Mutating a nanobody against the antitoxin GhoS

The surface this nanobody covers on GhoS is made of helices, strands and the loops that join them, with charged side chains lying among hydrophobic ones. The target is the endoribonuclease antitoxin of a type V toxin-antitoxin system from Burkholderiaceae, possibly a single domain of it, and the binder is a 125-residue VHH. Every structure and binding outcome here is a prediction, with no experiment behind it.

Target sequence: MAQFLTRVELHNATAADYEKLHTAMQQQKFSRTIPDDSGVRYHLPTAEYYSHGEIAANDVLELAKAAVRSIGKTASIITCNWTQAQWNGLPRA

Starting binder: QVQLQESGGGLVQAGGSLRLSCAASGRTDSIFKMGWFRQAPGKEREFVATIYLGGGSTYYTDSVKGRFTISRDNAKNTVYLQMNSLKPDDTAVYYCAAKILYFGDSTSHSLRRYWGQGTQVTVSS

A model of the two together, with the target as the first chain:
Amino acid sequence: MAQFLTRVELHNATAADYEKLHTAMQQQKFSRTIPDDSGVRYHLPTAEYYSHGEIAANDVLELAKAAVRSIGKTASIITCNWTQAQWNGLPRA
Amino acid sequence: QVQLQESGGGLVQAGGSLRLSCAASGRTDSIFKMGWFRQAPGKEREFVATIYLGGGSTYYTDSVKGRFTISRDNAKNTVYLQMNSLKPDDTAVYYCAAKILYFGDSTSHSLRRYWGQGTQVTVSS
Repeated sequence: MAQFLTRVELHNATAADYEKLHTAMQQQKFSRTIPDDSGVRYHLPTAEYYSHGEIAANDVLELAKAAVRSIGKTASIITCNWTQAQWNGLPRA
Repeated sequence: QVQLQESGGGLVQAGGSLRLSCAASGRTDSIFKMGWFRQAPGKEREFVATIYLGGGSTYYTDSVKGRFTISRDNAKNTVYLQMNSLKPDDTAVYYCAAKILYFGDSTSHSLRRYWGQGTQVTVSS
């Protein structure tokens, strides 16, 4: 099962646009929390999203692009398929 | 369940053109992307082109770039492959493929692939 981190930076956007983005990403089954190895979840930084599945990174990117289109914006987006993630300073969800 | 029906194959001289069609029926509202693969006798099935139905992004294998164009007709759930400047090496059975996106019980993404029956393209020298 592959795991992904996706970061979205909206172009020409307000804080209200980012709230719309969060809703649109959730509708595409991205999460604003990331699980550790024990399943405990932590809140990701703003506009970073976790997902997983039997899917290629390019297909995950296309899902994120669909979310951005649905709110009428363009964005810079990166999706990483990762095998190990480490973090500091993330609040527990 | 999705069914895919290809059409438009045939015999054509090198340098010629063909347009393949793939009509999707059944549960088409969940189709995430559609595309074309081909298989020459004695060879593995190879990727040719794909189109994402959400935003229209297209991708091609290197050997067909600039010669083949994938497109869609939203009103008909149909994807086309316009094949120009055909070469004998393009001879193959061309298969339409569709991938259906599932959202799992958790926050997971899964794709399932469906195939058409194939249509023969033969390019004579």

Residues are numbered sequentially along each chain, not by an antibody scheme. Mutations are always in the binder. Each step mutates the reference, meaning the best design so far, and is compared with it.

Step 1. Problem: Is Y59S an improvement over the reference for binding GhoS? Solution: No, it is predicted to be on par. In CDR2, Y59 hydrogen-bonds to target E62, whereas the short serine makes no lasting contact. Elsewhere, binder T107 gains a backbone hydrogen bond to target H52, and binder L111 loses its backbone bond to target E54. The tyrosine's bond appears dispensable, and the starting design remains the reference.

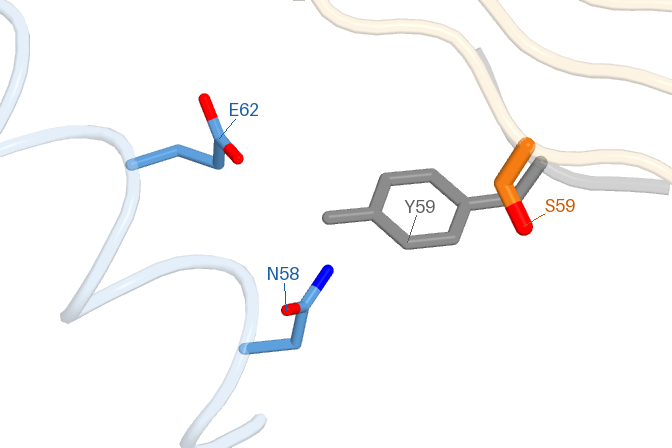
Y59S near target N58 and E62, with the old side chain gray, the new one orange and target residues blue. Each close-up shows one of several predicted models, with close polar atoms joined by dashes; the text follows the consensus of the predictions, so the two can differ.

Step 2. Problem: Does L111K retain, exceed or fall short of the reference's binding? Solution: It is predicted to fall short. L111, in CDR3, rests against target I55 and D59 and pairs its backbone with E54. Lysine lies against E54 and I55 and forms a salt bridge with D59, but gives up the backbone bond. A charge beside hydrophobic I55 may cost more in lost water than the salt bridge repays. The mutation is dropped.

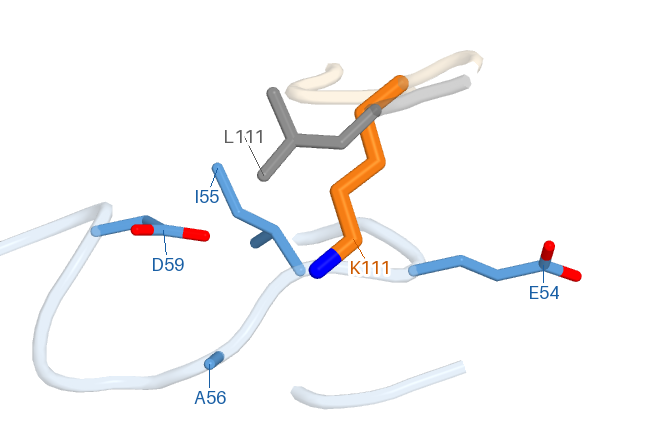
L111K with target E54, I55, A56 and D59.

Step 3. Problem: What happens to binding with Y52D+F103S? Solution: Predicted binding decreases. Y52 in CDR2 hydrogen-bonds to target N58 and D59 and leans on D59 and E62. Aspartate loses those bonds and puts a negative charge next to E62, which also loses its bond from binder S57. In CDR3, S103 keeps the phenylalanine's contact with target K29 but not with Q28. Binder K99 gains a salt bridge to target D59, yet repulsion at this acidic helix plausibly outweighs it. Neither mutation is tested alone or kept.

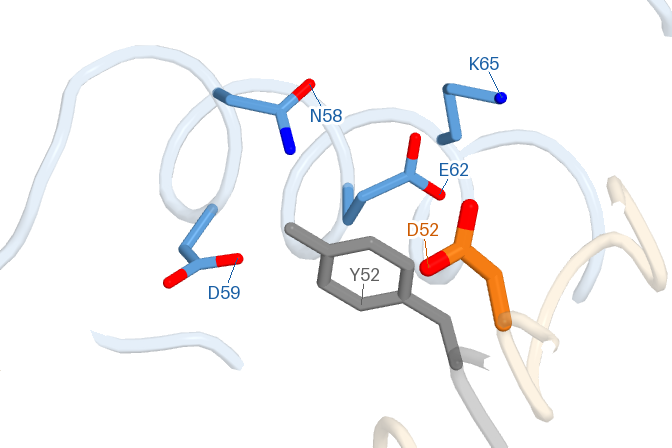
Y52D with target N58, D59, E62 and K65.

Step 4. Problem: Would F32N+S108H+H109Y be an order to regret, as far as binding goes? Solution: Probably, since modelled binding gets worse. F32 in CDR1 sits against target D59 and L63, which asparagine hardly reaches. In CDR3, H108 extends the serine's faint contact with target H52 into packing on M1, H52 and G53. Y109 keeps the histidine's backbone pairing with target H52 and E54 and its bond to the Q28 backbone, adds one to the K29 backbone, and trades contact with F30 for S51. Uncovering hydrophobic L63 at position 32 is one possible cause, but the effects cannot be separated. The reference stands.

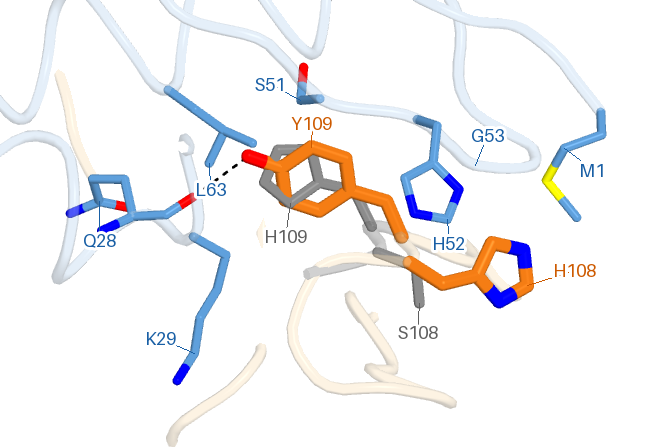
H109Y and S108H with target M1, Q28, K29, S51, H52, G53 and L63.

Step 5. Problem: True or false: S57Q+F103Q+S106T makes the nanobody a weaker binder. Solution: False; its predicted binding barely shifts. S57 in CDR2 hydrogen-bonds to target E62 and K65, which glutamine only grazes. In CDR3, Q103 gives up the ring's packing on target Q28 and K29, while T106 brushes K29, where serine had no steady partner. Binder Y102 gains a backbone hydrogen bond to K29, which may compensate. The lost contacts seem to matter little, and nothing is carried forward.

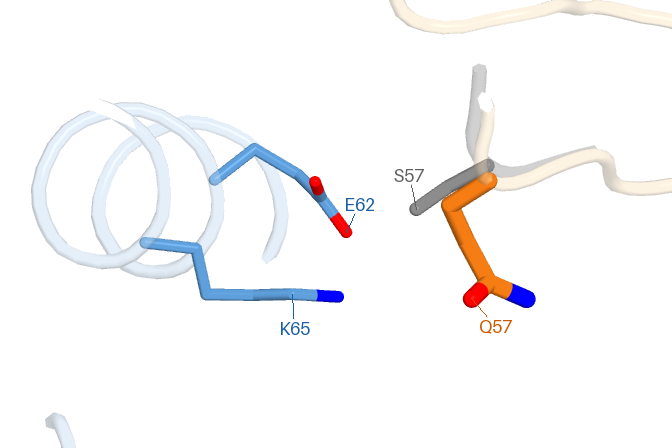
S57Q with target E62 and K65.

Step 6. Problem: Does F32S improve on the reference? Solution: No, it is predicted to be a large step backward. The model no longer places the binder on the target with confidence, so there are no new contacts to read. Because this mutation comes alone, it shows how much the prediction depends on F32. Serine is presumably too small and polar to replace the ring against target D59 and L63, and it is discarded.

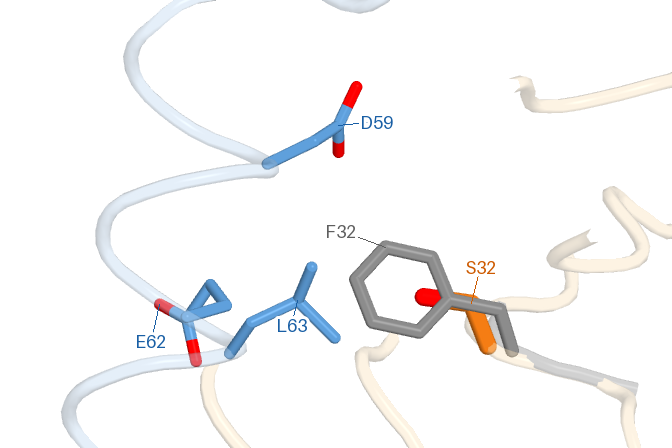
F32S with target D59, E62 and L63.

Step 7. Problem: Does L111M match, exceed or fall short of the reference? Solution: It exceeds it in predicted binding. Methionine lies against target I55 and D59, as leucine does. The backbone bond to target E54 disappears, as does the packing of binder H109 on target K29, so the contacts alone do not explain the gain. A flexible, uncharged chain may fit here better than branched leucine or charged lysine. The L111M design becomes the reference.

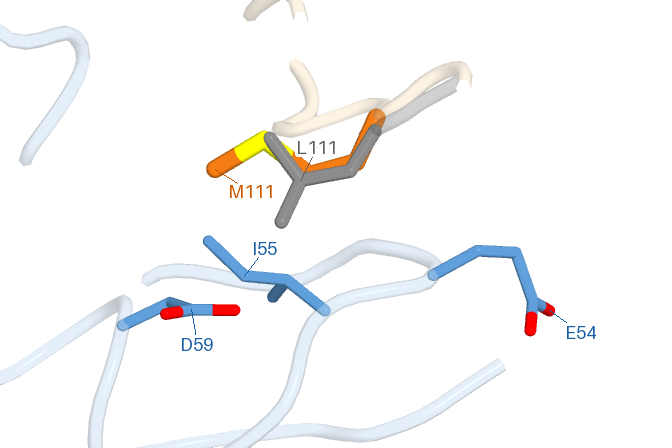
L111M with target E54, I55 and D59.

Step 8. Problem: If H109F is introduced, what happens to binding? Solution: Computed binding decreases. H109 hydrogen-bonds to the backbone of target Q28 and nestles among F30, I55 and L63. Phenylalanine keeps the backbone pairing with target H52 and E54 and touches Q28, K29, S51, I55 and L63, but it cannot donate the side-chain bond and loses F30. Since the tyrosine of step 4 keeps that bond but also loses F30, histidine's compact shape may count along with its polarity. H109 stays.

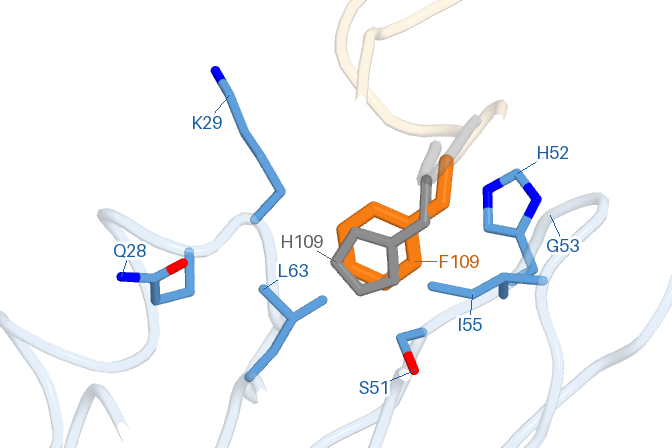
H109F with target Q28, K29, S51, H52, G53, I55 and L63.

Step 9. Problem: Is Y52N+G54F+T107G a variant one would regret making? Solution: Probably; predicted binding gets worse. N52 bonds to target E62 in place of the tyrosine's bonds to N58 and D59. F54, in CDR2, reaches target L63 but loses the glycine's backbone bond to R69. G107, in CDR3, still bonds to target H52 through its backbone, while binder S57 loses target K65. As in step 3, a shorter residue at 52 accompanies a loss, which suggests that the tyrosine's reach matters without isolating it. The set is rejected.

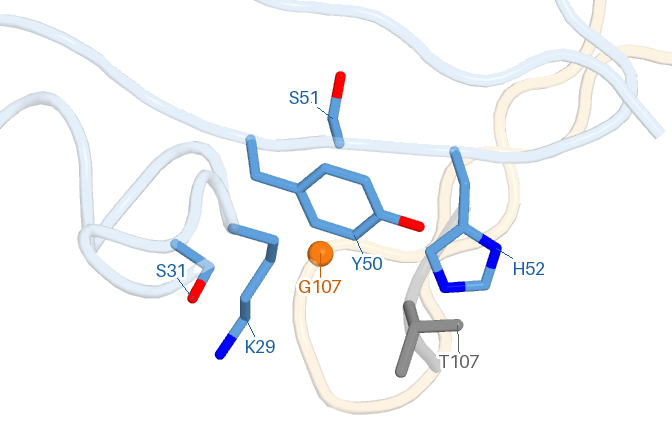
T107G with target K29, S31, Y50, S51 and H52, the old binder laid onto the new pose.

Step 10. Problem: True or false: K99R weakens binding. Solution: False; modelled binding hardly moves. K99 in CDR3 only skims target D59, and arginine finds no steady partner. Binder Y59 picks up a hydrogen bond and packing with target N58, to no evident benefit. Swapping positive residues at the fringe seems to matter little, and the reference keeps K99.

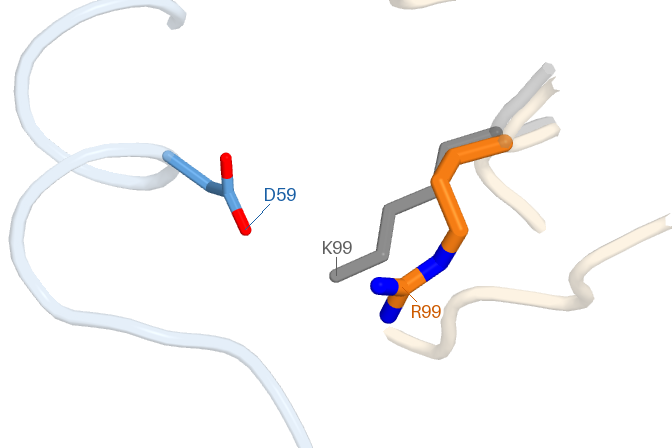
K99R with target D59.

Step 11. Problem: Is G55D+T107R+S108Y an improvement over the reference? Solution: No, the prediction is a major setback. In the reference, G55 in CDR2 is just within reach of target R69, T107 makes a backbone hydrogen bond to target H52, and S108 rests on H52. The variant has no reliable docked structure, so contacts cannot assign the cause. Arginine near target R41 could be repelled, and tyrosine could crowd the strand, but both are conjecture. All are dropped.

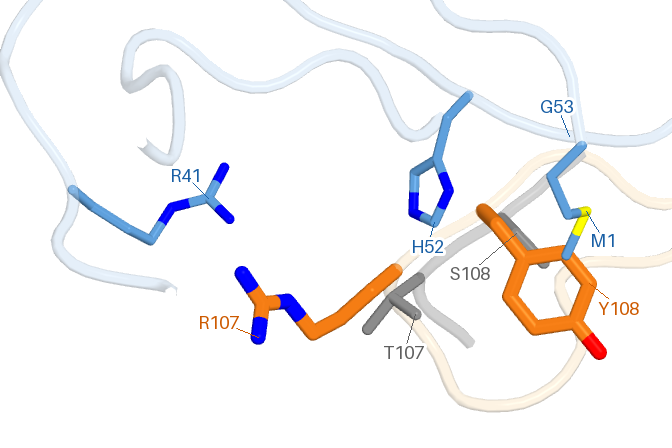
S108Y and T107R with target M1, R41, H52 and G53.

Step 12. Problem: Does G55N+F103I+S106H retain, exceed or fall short of the reference's binding? Solution: The prediction falls short. N55 adds a hydrogen bond to target E62 and a backbone bond to R69, which glycine scarcely contacts. I103 holds target K29 but lets go of Q28, and H106, like serine, only brushes K29. The contacts give no clear reason for the decline, though new hydrogen bonds on an exposed surface often just replace bonds to water. The reference is unchanged.

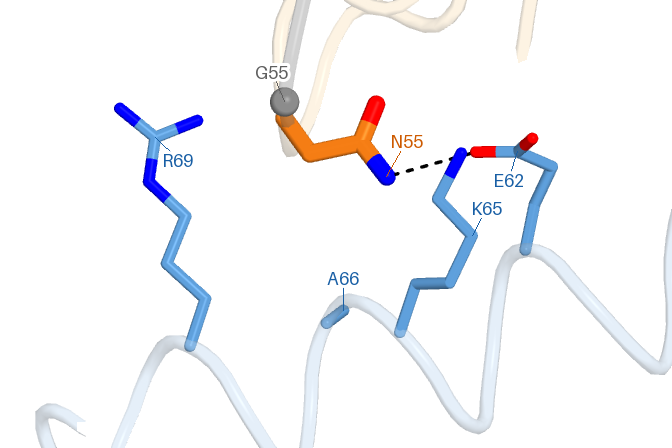
G55N with target E62, K65, A66 and R69.

Step 13. Problem: What does G55V+S110F do to binding? Solution: Predicted binding increases. Where glycine offers almost nothing, V55 packs against target K65, A66 and R69 and makes a backbone bond to R69. In CDR3, F110 covers target M1 and E54, whereas serine only grazes E54. Binder T107 also gains contact with target S31 and backbone pairing with H52. Both new side chains probably help by burying nonpolar surface, including the hydrocarbon stems of charged residues, though neither can be credited alone. This design is the new reference.

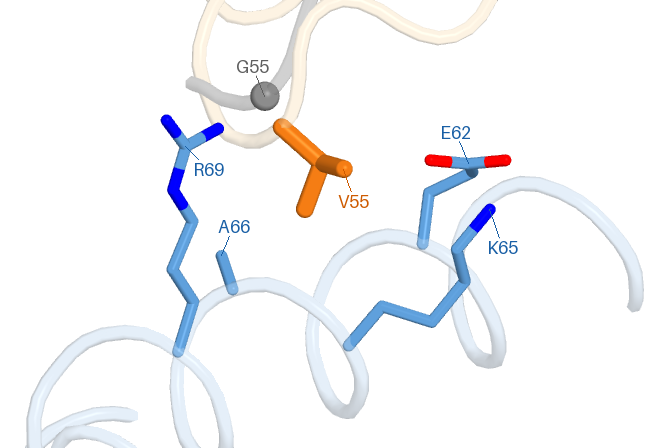
G55V with target E62, K65, A66 and R69.

Step 14. Problem: Would ordering F32L+D105S be a cause for regret? Solution: Not really; computed binding is about unchanged. Leucine takes over the phenylalanine's packing on target D59 and L63, and S105 in CDR3 loses only a faint contact with target H52. Binder T107 loses target S31 and its backbone pairing with H52, and binder M111 loses target D59, without evident cost. A sizeable hydrophobic residue seems enough at 32, but with no gain the reference stays.

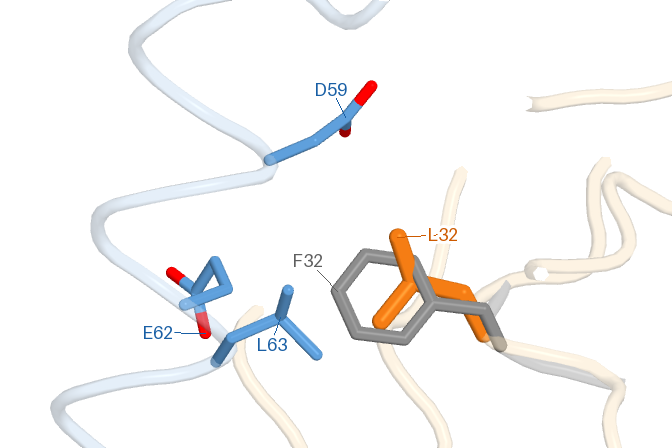
F32L with target D59, E62 and L63.

Step 15. Problem: True or false: F32Y+F103Q+S106D makes a weaker binder. Solution: True, it is predicted to be much weaker. Y32 still packs on target D59 and L63 and adds a hydrogen bond to D59. Q103 loses the packing on target Q28 and K29, and D106 remains marginal to K29. Meanwhile, binder M111 comes away from target I55 and D59. F103Q is tolerated in step 5, so suspicion falls on the tyrosine's hydroxyl disturbing this hydrophobic cluster, or on the new charge at 106. Neither is isolated, and nothing is kept.

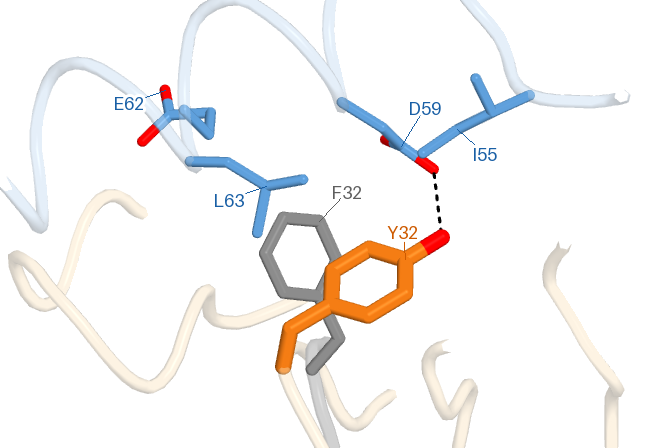
F32Y with target I55, D59, E62 and L63.

Step 16. Problem: Does F32L+G54A+R113D improve on the reference? Solution: No, the two are modelled as on par. L32 again rests on target D59 and L63. A54 makes a backbone bond to target R69, which glycine now barely reaches, and position 113 in CDR3 has no steady target contact with either charge. Binder F103 loses target Q28 and binder M111 loses target D59, so small gains and losses may cancel. The reference holds.

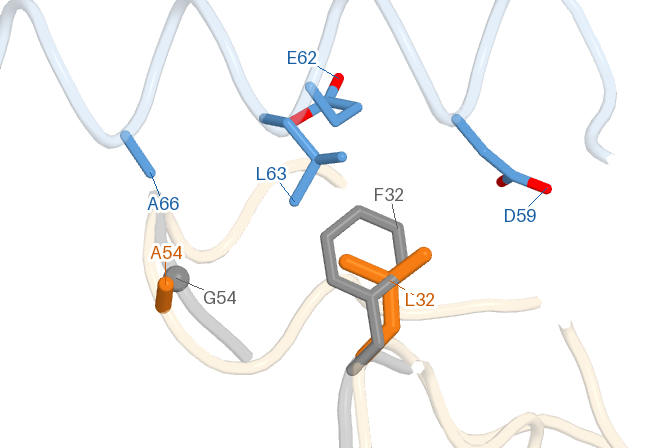
F32L and G54A with target D59, E62, L63 and A66.

Step 17. Problem: Does L53R+G54A+T107D retain, exceed or fall short of the reference's binding? Solution: It is predicted to exceed it. Position 53 in CDR2 has no steady target contact before or after, and A54 again bonds through its backbone to target R69. D107 preserves the threonine's contact with target S31 and its hydrogen bonds to H52, and adds packing on Y50 and a salt bridge with R41. That charge pairing is the likeliest contributor, although T107D is never tested alone. All three mutations enter the reference.

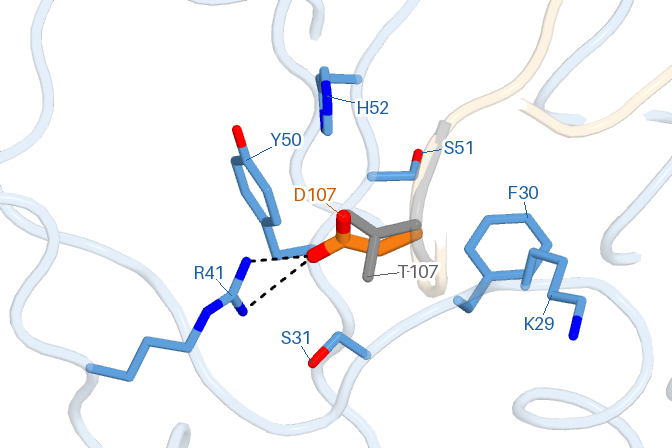
T107D with target K29, F30, S31, R41, Y50, S51 and H52.

Step 18. Problem: What happens to binding with F32L+H109I? Solution: Modelled binding decreases. L32 keeps its contacts with target D59 and L63. I109 retains the backbone pairing with target H52 and E54 and touches K29 and I55, but loses F30, L63 and the histidine's bonds to the Q28 and K29 backbones. Binder D107 also loses its salt bridge to target R41. Since F32L is tolerated in steps 14 and 16, H109I is the likelier cause. Both are dropped.

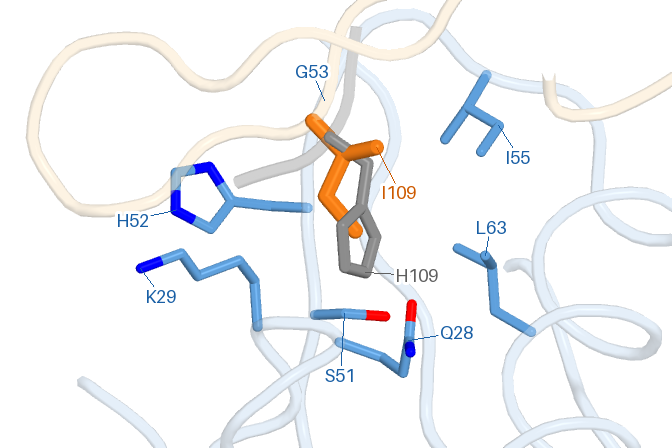
H109I with target Q28, K29, S51, H52, G53, I55 and L63.

The best design overall is that of step 17, which carries L53R+G54A+G55V+T107D+S110F+L111M. It has a confidently modelled interface and is predicted to bind far better than the start.

Final binder: QVQLQESGGGLVQAGGSLRLSCAASGRTDSIFKMGWFRQAPGKEREFVATIYRAVGSTYYTDSVKGRFTISRDNAKNTVYLQMNSLKPDDTAVYYCAAKILYFGDSDSHFMRRYWGQGTQVTVSS

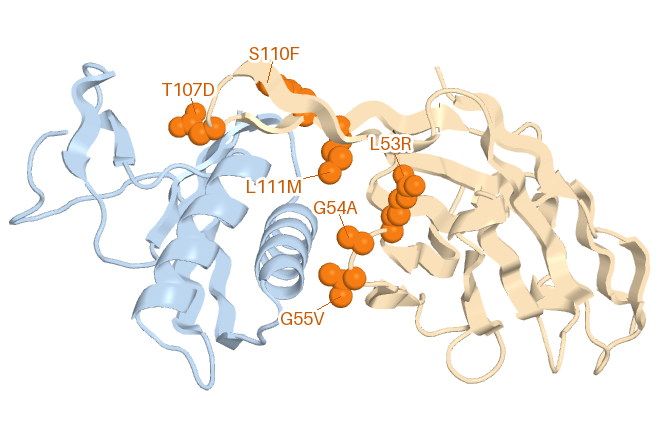
The whole final complex, with the target pale blue, the binder pale orange and side chains that differ from the start as orange spheres.

What does GhoS want from a binder? The predictions favor hydrophobic cover over target I55, L63 and the side of D59, with phenylalanine or leucine at binder position 32 and methionine at 111. They favor histidine at 109, which fits against target F30 and bonds to the Q28 and K29 backbones while its own backbone pairs with H52 and E54. Along the target's acidic helix, the best design keeps Y52 bonded to N58 and D59, and K33, never mutated, in a salt bridge with D59.

Toward the edges, on the evidence of combined mutations, the predictions favor valine at binder position 55 against target K65 and A66, phenylalanine at 110 over target M1 and E54, and aspartate at 107 facing target R41. Binder positions 57, 59, 99 and 113 appear more forgiving. The predictions argue against small polar residues at 32, lysine at 111 and the tested replacements for H109, and less firmly against tyrosine at 32 and short or acidic residues at 52. An added hydrogen bond or salt bridge is not by itself enough to improve predicted binding here.